# Redesigning an antibody Fv against an AsnC family protein

The target is an AsnC family protein from Saccharopolyspora: MGLQALIGVFAAAGTTREALTALLTEQEEIARAWTTAGSADALALIHARDSDHLEQIILRLQRTKAVVHTRTQILLTELVSRG

The starting Fv, numbered sequentially along its heavy (H:) and light (L:) chains: VH: EVQLVQSGAEVKKPGASVKVSCKASGYTFTIFFIYWVRQAPGQGLEWIGEIYAEDSDTNFNEKFKSRATLTVDTSTSTAYLELSSLRSEDTAVYYCARFNSNSYWGQGTLVTVSS VL: DIQMTQSPSSLSASVGDRVTITCKASQNIGLDLAWFQQKPGKAPKGLIYSASSLASGVPSRFSGSGSGTDFTLTISSLQPEDFATYYCQQASRTTVTFGQGTKVEIK

Structure prediction before any mutation:
């Protein structure tokens, strides 16, 4: 049992969708990820053991220069699940 | 699959230079650092430096900064380490690597420095 | 610069033993700690990243723990293929430092 979070990823100018996909694919803690029609370039669903592990995932993402910054939301109670 | 394939073994005389290549495949080369690490016979692992493939930004172990040059050729997905003013204590296996959640290492390049 | 100190430098063990290797960082590195296995004549192989995350394809008998400055690699039941040298590594920010290594030998 751990925690789930959504990480908004803000990519450096010129980062292609293919490159962003490759970066996110390399992160084994990412369960799913999408491009969005919002301010972030991608939104990634993360499974982490705890908040310290979540912080390390964020730091690892930010080690590549393709990621300018991130915005994280920890998911608490699941209100609806339809399958 | 991710592969890092290095150039072959080299024998050099003291004072010479060596240039080791590392060709990457199976991943997006430009968005990851390539790391260079060496291992002298019977010794541990020693970091030399790293280069970001997209913009050639580098960081070095201070021990090597004056003698090591790191470059990349993004058109061939190849990284290079050049080490100058070689001495006998530079005899080692030189590795390239890419670190993230999973780590990938080249097969190593033996550089022997002897008279 | 960050110094990484492993203990012990070597150990002898039998198949089936529980083996514990420690790594101490000279300053707080959070969870930015990896463990590698190296067999003679081979390149290192990643075992653990982020202090306790198991790398792909690594058997579950390997585990990592710790944070900050004190870290541990544990092999719960040593197998014949586990006789090797083990290195810890920190790669926080722009520097990379390895521990000096721990050789695990057959008793």
């Amino acid at each position: 049992m751990g925690l789930q979070a959504l990480i908004g990823v803000f990519a450096a100018a010129g980062t292609t969708r293919e490159a962003l996909t490759a970066l996110l694919t390399e992160q084994e803690e990412i369960a799913r990820a999408w491009t969005t029609a919002g301010s972030a370039d991608a939104l990634a669903l993360i499974h982490a053991r705890d908040s310290d592990h979540l912080e390390q995932i964020i730091l690892r993402l930010q080690r590549t220069k393709a990621v300018v910054h991130t915005r994280t939301q920890i998911l608490l109670t699941e209100l609806v699940s339809r399958g | 699959e991710v592969q890092l394939v290095q150039s072959g073994a080299e024998v050099k005389k003291p004072g010479a230079s060596v240039k080791v290549s590392c060709k990457a495949s199976g991943y997006t080369f430009t968005i990851f650092f390539i790391y260079w690490v060496r291992q002298a016979p019977g010794q541990g692992l020693e970091w030399i430096g790293e280069i970001y493939a997209e913009d050639s930004d580098t960081n070095f172990n201070e021990k090597f900064k004056s003698r090591a040059t790191l470059t990349v050729d993004t058109s061939t997905s190849t990284a290079y380490l050049e080490l100058s003013s070689l001495r006998s204590e530079d005899t080692a296996v030189y590795y390239c690597a890419r670190f993230n959640s999973n780590s990938y290492w080249g097969q190593g390049t033996l550089v022997t420095v002897s008279s | 610069d960050i110094q990484m100190t492993q203990s012990p430098s070597s150990l002898s063990a039998s198949v089936g033993d529980r083996v514990t290797i420690t790594c101490k960082a000279s300053q707080n590195i959070g969870l930015d700690l990896a463990w590698f296995q190296q067999k003679p004549g081979k390149a290192p192989k990643g075992l653990i990243y982020s202090a306790s995350s198991l790398a792909s394809g690594v058997p579950s008998r390997f585990s990592g723990s710790g944070s900050g400055t004190d870290f541990t690699l544990t092999i719960s039941s040593l197998q014949p293929e586990d006789f090797a040298t083990y290195y810890c590594q920190q790669a926080s920010r722009t520097t990379v430092t390895f521990g000096q290594g721990t050789k695990v030998e057959i008793k």

Every structure and outcome here is computed rather than measured, with each effect judged by comparing predicted interfaces.

## Design 1

The first replacements are H:F33W, H:N102R and L:D32S. H:Phe33 grazes Arg63 (target residues carry no prefix), H:Asn102 hydrogen-bonds to Glu28, and L:Asp32 forms a salt bridge with Arg63.

This sequence is predicted to bind more tightly than the start and becomes the reference, the design that later ones build on. H:Trp33 packs against Arg63 and bonds to its backbone, H:Arg102 forms a salt bridge with Glu28, and L:Ser32 bonds to Gln56. The larger ring and new charge pair plausibly outweigh the lost bridge, though their contributions cannot be separated.

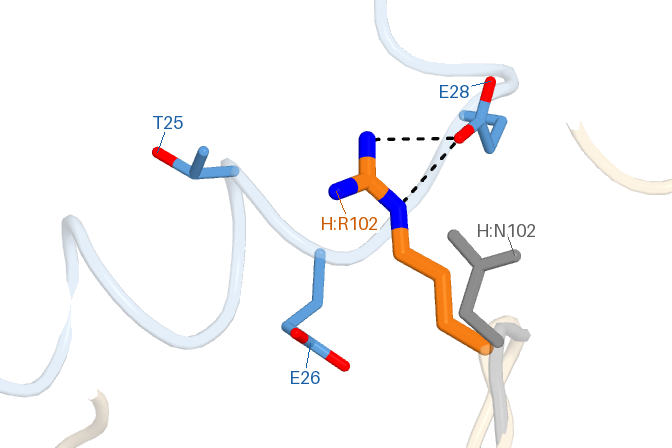
H:N102R, with the old side chain in gray, the new one in orange, and target Thr25, Glu26 and Glu28 in blue. Here and below, any dashes link polar atoms that lie close in one sampled model; the text counts only contacts that most of the models share.

## Design 2

Next come H:Y52W and L:L31Y. H:Tyr52 rests against Thr64 and Lys65, hydrogen-bonding to the former and to the latter's backbone. L:Leu31 touches Asp52, His53 and Gln56.

In the prediction, this binder underperforms the reference by a wide margin. H:Trp52 keeps the packing but loses the hydrogen bonds, and H:Ile31 loses its backbone bond to Thr64. L:Tyr31 bonds to Asp52 but leaves His53. Disrupted bonding around Thr64 is a likely cost.

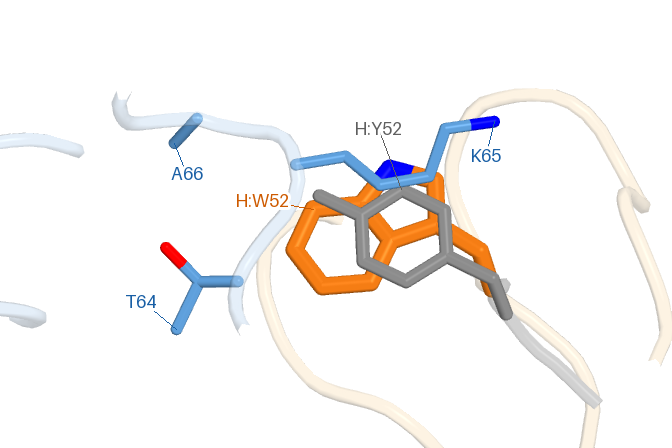
H:Y52W beside target Thr64, Lys65 and Ala66.

## Design 3

This design combines H:F32E, H:E50D and H:R102S. H:Phe32 lies against Leu23 and Glu26, while H:Glu50 and H:Arg102 form salt bridges with Arg63 and Glu28, respectively.

Modelled binding drops sharply. H:Glu32 gives up the aromatic packing and puts a negative charge near Glu26, the shorter H:Asp50 no longer holds Arg63, and H:Ser102 offers Glu28 only a hydrogen bond. Any of these could contribute.

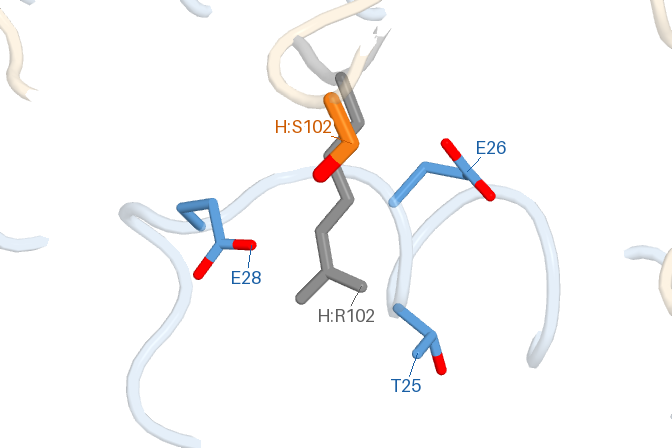
H:R102S beside target Thr25, Glu26 and Glu28.

## Design 4

The replacements are H:N100Y and L:S52R. H:Asn100 hydrogen-bonds to Gln27 and leans on Arg60, while L:Ser52 bonds to Arg49.

The pair is predicted to be roughly neutral for binding. H:Tyr100 spreads across Leu23, Glu26, Gln27 and Arg60, but L:Arg52 only skims Arg49, a like charge. H:Trp33's packing against Arg63 and L:Ser50's backbone bond to Arg49 also disappear. Gains and losses may cancel, and the reference stays.

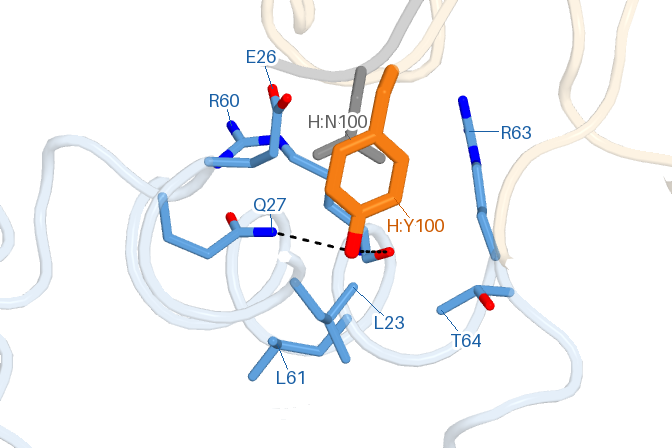
H:N100Y among target residues including Leu23, Glu26, Gln27 and Arg60.

## Design 5

H:E50W and L:S32L replace the glutamate paired with Arg63 and the serine bonded to Gln56.

Together they are expected to make the binder far less potent than the reference. The complex cannot be placed reliably, so contacts offer no explanation. One possibility is that bulky hydrophobic groups fit poorly where these polar interactions stood.

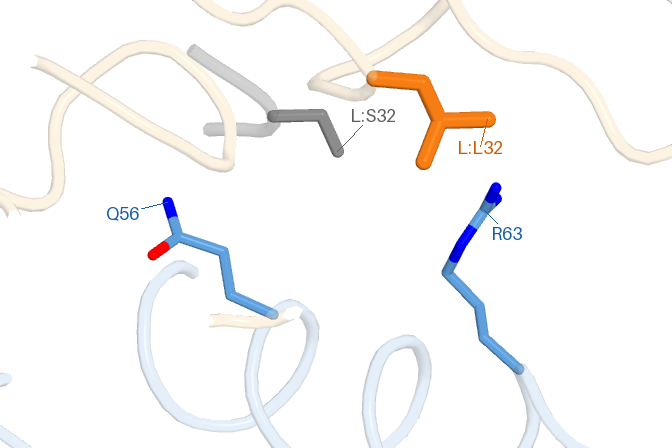
L:S32L with target Gln56 and Arg63.

## Design 6

Here the replacements are H:T28I, H:E54Q and H:N100G. H:Thr28 touches Ala19, H:Glu54 has no lasting target contact, and H:Asn100 engages Gln27 and Arg60.

The variant does essentially nothing to predicted binding and is not kept. H:Ile28 covers more of the target helix, at Glu18, Ala19 and Ala22. H:Gln54 remains unengaged, and H:Gly100 loses the Gln27 bond. Extra packing may offset that loss, or neither may matter much.

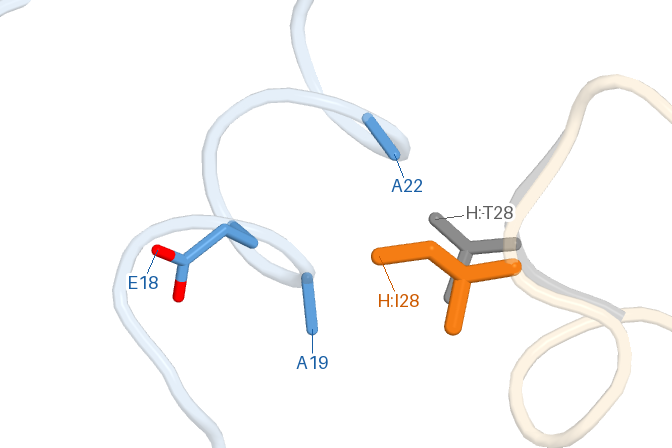
H:T28I beside target Glu18, Ala19 and Ala22.

## Design 7

This design pairs H:D55R with L:S50T. H:Asp55 packs against Lys65 in a salt bridge. L:Ser50 hydrogen-bonds to Arg60 and, through its own backbone, to Arg49.

The sequence is predicted to bind much more loosely, and its position on the target is too uncertain to read contacts from. Arginine could repel Lys65, and threonine's extra methyl group might crowd its site.

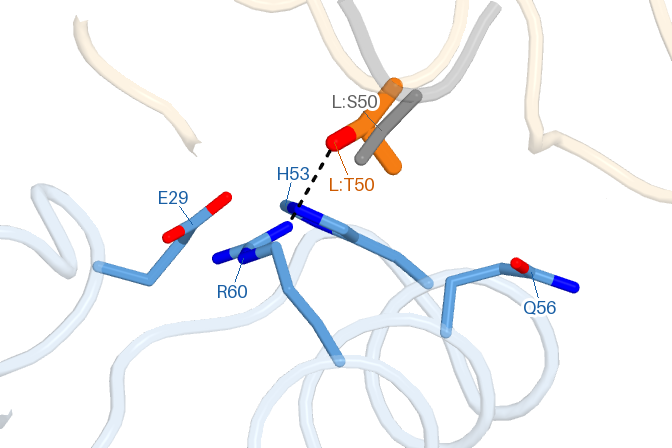
L:S50T with target Glu29, His53, Gln56 and Arg60.

## Design 8

H:N100L, H:R102N and L:S52D come together. In the reference, H:Asn100 contacts Gln27 and Arg60, H:Arg102 pairs with Glu28, and L:Ser52 bonds to Arg49.

The modelled binder underperforms the reference. H:Leu100 rests on Arg60 and Arg63 without the Gln27 bond, and H:Asn102 loses Glu28. L:Asp52 gains a salt bridge with Arg49, but L:Ser50 and L:Ser53 lose their bonds to that residue. The new charge pair apparently does not repay these losses.

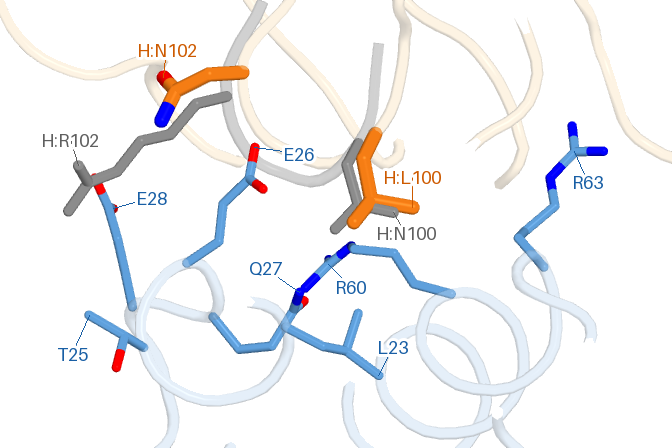
H:N100L and H:R102N with target residues including Glu26, Gln27, Glu28, Arg60 and Arg63.

## Design 9

The replacements are L:S52A and L:A91H. L:Ser52 hydrogen-bonds to Arg49, while L:Ala91 has no consistent target contact in the reference.

Predicted binding rises, and this design becomes the reference. L:His91 packs against Arg63 and hydrogen-bonds to it, while L:Ala52 only brushes Arg49. Elsewhere, H:Phe32 reaches Ala22, and H:Ser101 and H:Arg102 add contacts with Glu28. The gain could come from enclosing Arg63 more fully or from these wider adjustments.

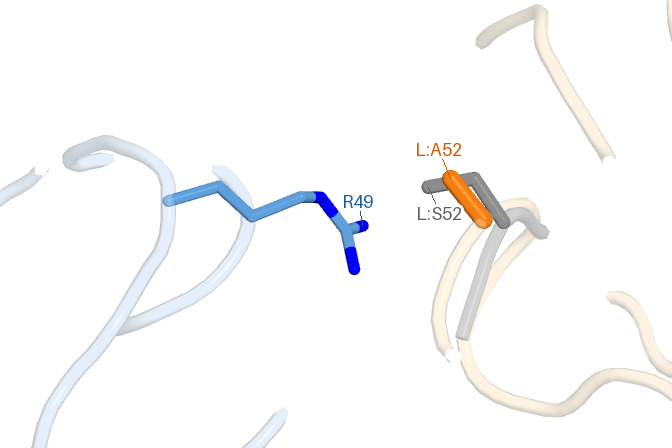
L:S52A beside target Arg49.

## Design 10

L:A52D and L:H91Q change the same positions, where alanine brushes Arg49 and histidine bonds to Arg63.

The pair is predicted to be strongly detrimental. L:Asp52 forms a salt bridge with Arg49, but L:Gln91 hardly reaches Arg63, and the recently gained Ala22 and Glu28 contacts vanish. Neither replacement is isolated, although L:Asp52 has now appeared in two weaker designs despite its complementary charge.

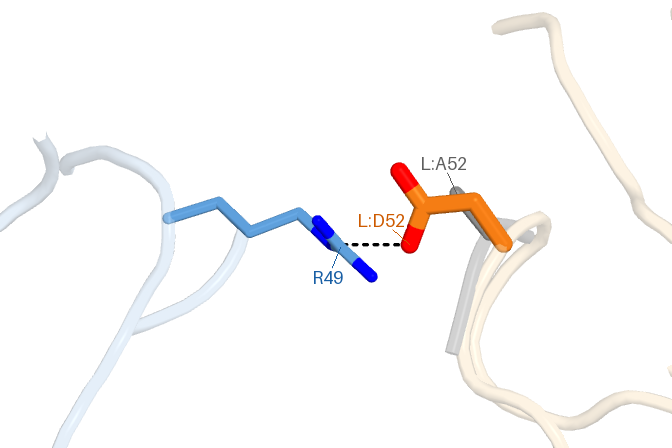
L:A52D beside target Arg49.

## Design 11

Next are H:T28S, L:S32I and L:Y49S. H:Thr28 touches Ala19, L:Ser32 bonds to Gln56, and the framework residue L:Tyr49 lies across Glu28, Glu29 and Arg60.

These changes are expected to leave the binder less potent. H:Ser28 still touches Ala19, L:Ile32 trades its hydrogen bond for packing, and L:Ser49 retains only a glancing contact with Arg60. Losing the broad tyrosine surface is a plausible cause, though the Gln56 bond may matter too.

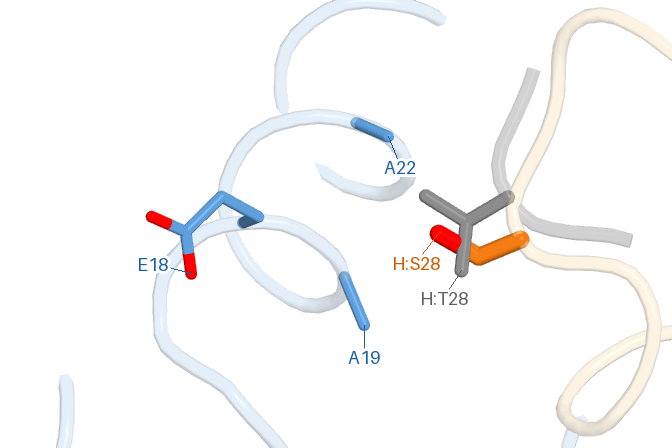
H:T28S beside target Glu18, Ala19 and Ala22.

## Design 12

This design carries L:S56R, L:H91F and L:R93F. L:Ser56 grazes Glu28, L:His91 bonds to Arg63, and L:Arg93 makes marginal contact with Arg63.

The computed effect on binding is essentially nil, so the reference stays. L:Arg56 gains a salt bridge with Glu28, while neither phenylalanine engages Arg63. The bridge may compensate, or the histidine's contact may be dispensable.

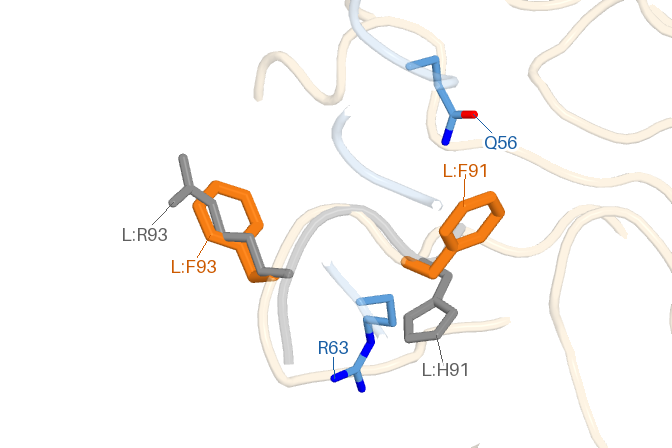
L:H91F and L:R93F with target Gln56 and Arg63.

## Design 13

The replacements are H:D55Q and L:L31R. H:Asp55 pairs with Lys65, and L:Leu31 sits against the helical residues Asp52, His53 and Gln56.

This sequence is predicted to bind far more loosely. H:Gln55 still touches Lys65 but cannot form the salt bridge, and L:Arg31 packs against Asp52 alone. Lost charge pairing and reduced helix coverage are both plausible causes.

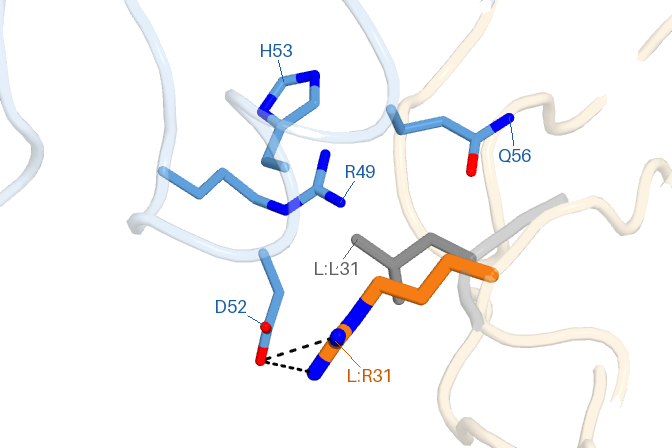
L:L31R with target Arg49, Asp52, His53 and Gln56.

## Design 14

H:I31T, H:R98Y and L:A52V are combined. H:Ile31 nestles among Ala19, Leu23 and Ala66, with its backbone bonded to Thr64. H:Arg98 forms a salt bridge with Glu26, and L:Ala52 brushes Arg49.

The binder is predicted to fall far short of the reference. H:Thr31 keeps Thr64 and Ala66 but loses Ala19 and Leu23, suggesting that it is too small or polar for this patch. H:Tyr98 touches Glu26 without a charge pair, although H:Tyr104 adds a bond there. L:Val52 remains peripheral while L:Ser50 and L:Ser53 lose their Arg49 bonds, so the cost may be shared.

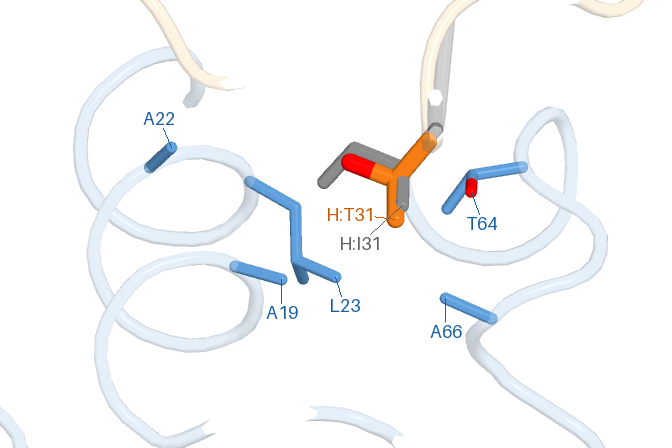
H:I31T with target Ala19, Ala22, Leu23, Thr64 and Ala66.

## Design 15

The replacements are H:T28I, H:N100Q and L:H91Q. H:Thr28 touches Ala19, H:Asn100 engages Gln27 and Arg60, and L:His91 bonds to Arg63.

Modelled binding holds steady, and the reference is unchanged. H:Ile28 adds Ala22, H:Gln100 preserves the asparagine's contacts, and L:Gln91 largely releases Arg63. Since glutamine is tolerated here, L:Asp52 becomes the likelier culprit in design 10, though the heavy-chain changes could be masking a cost.

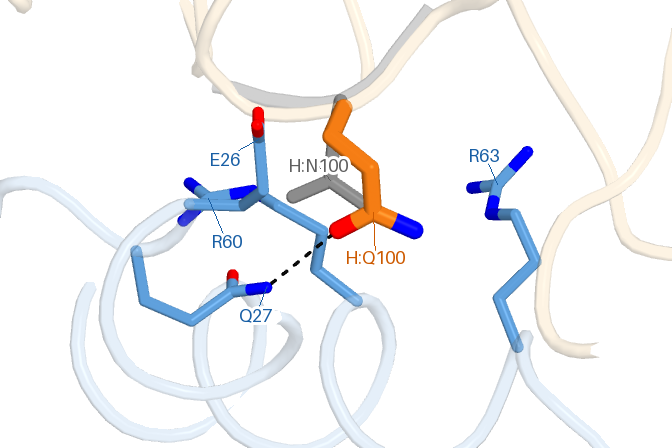
H:N100Q with target Glu26, Gln27, Arg60 and Arg63.

## What this target wants from a binder

The best overall is design 9, which carries H:F33W, H:N102R, L:D32S, L:S52A and L:A91H. It is predicted to bind far better than the start, with moderate confidence in the modelled interface.

Its sequence is: VH: EVQLVQSGAEVKKPGASVKVSCKASGYTFTIFWIYWVRQAPGQGLEWIGEIYAEDSDTNFNEKFKSRATLTVDTSTSTAYLELSSLRSEDTAVYYCARFNSRSYWGQGTLVTVSS VL: DIQMTQSPSSLSASVGDRVTITCKASQNIGLSLAWFQQKPGKAPKGLIYSAASLASGVPSRFSGSGSGTDFTLTISSLQPEDFATYYCQQHSRTTVTFGQGTKVEIK

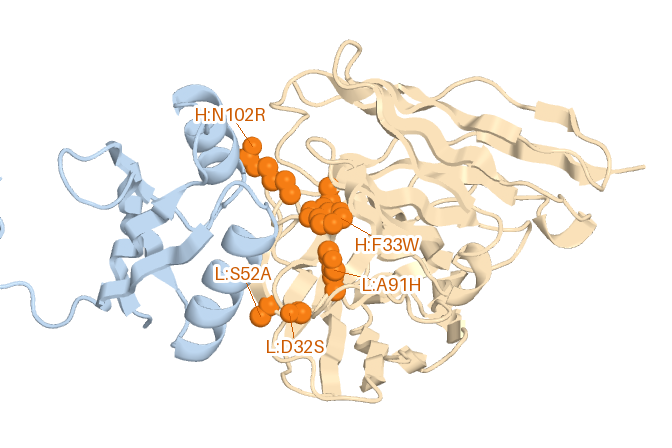
The final complex, with the target in pale blue, the binder in pale orange, and side chains that differ from the start as orange spheres.

The predictions favor matched charges on the heavy chain: acidic H:Glu50 facing Arg63, H:Asp55 and H:Asp57 facing Lys65, and basic H:Arg98 and H:Arg102 facing Glu26 and Glu28. They also favor hydrophobic side chains against the helices, with H:Ile31 and H:Phe32 along the stretch from Ala19 to Glu26, and L:Leu31 by His53 and Gln56.

Aromatic residues supply much of the rest: H:Trp33 and H:Tyr35 at Arg63, H:Tyr52 bonding to the loop from Thr64 to Ala66, and L:Tyr49 across Glu28, Glu29 and Arg60. Small polar serines at L:32 and L:50 appear to suit Gln56 and Arg60. Positions H:28, H:100 and L:91 look more tolerant.

Because replacements always come in groups, these preferences are inferences. The predictions argue against removing the heavy-chain salt bridges, shrinking the main packing residues, or swapping H:Tyr52 for a ring without its hydroxyl. They also argue against aspartate at L:52, where a new salt bridge comes with lost contacts elsewhere.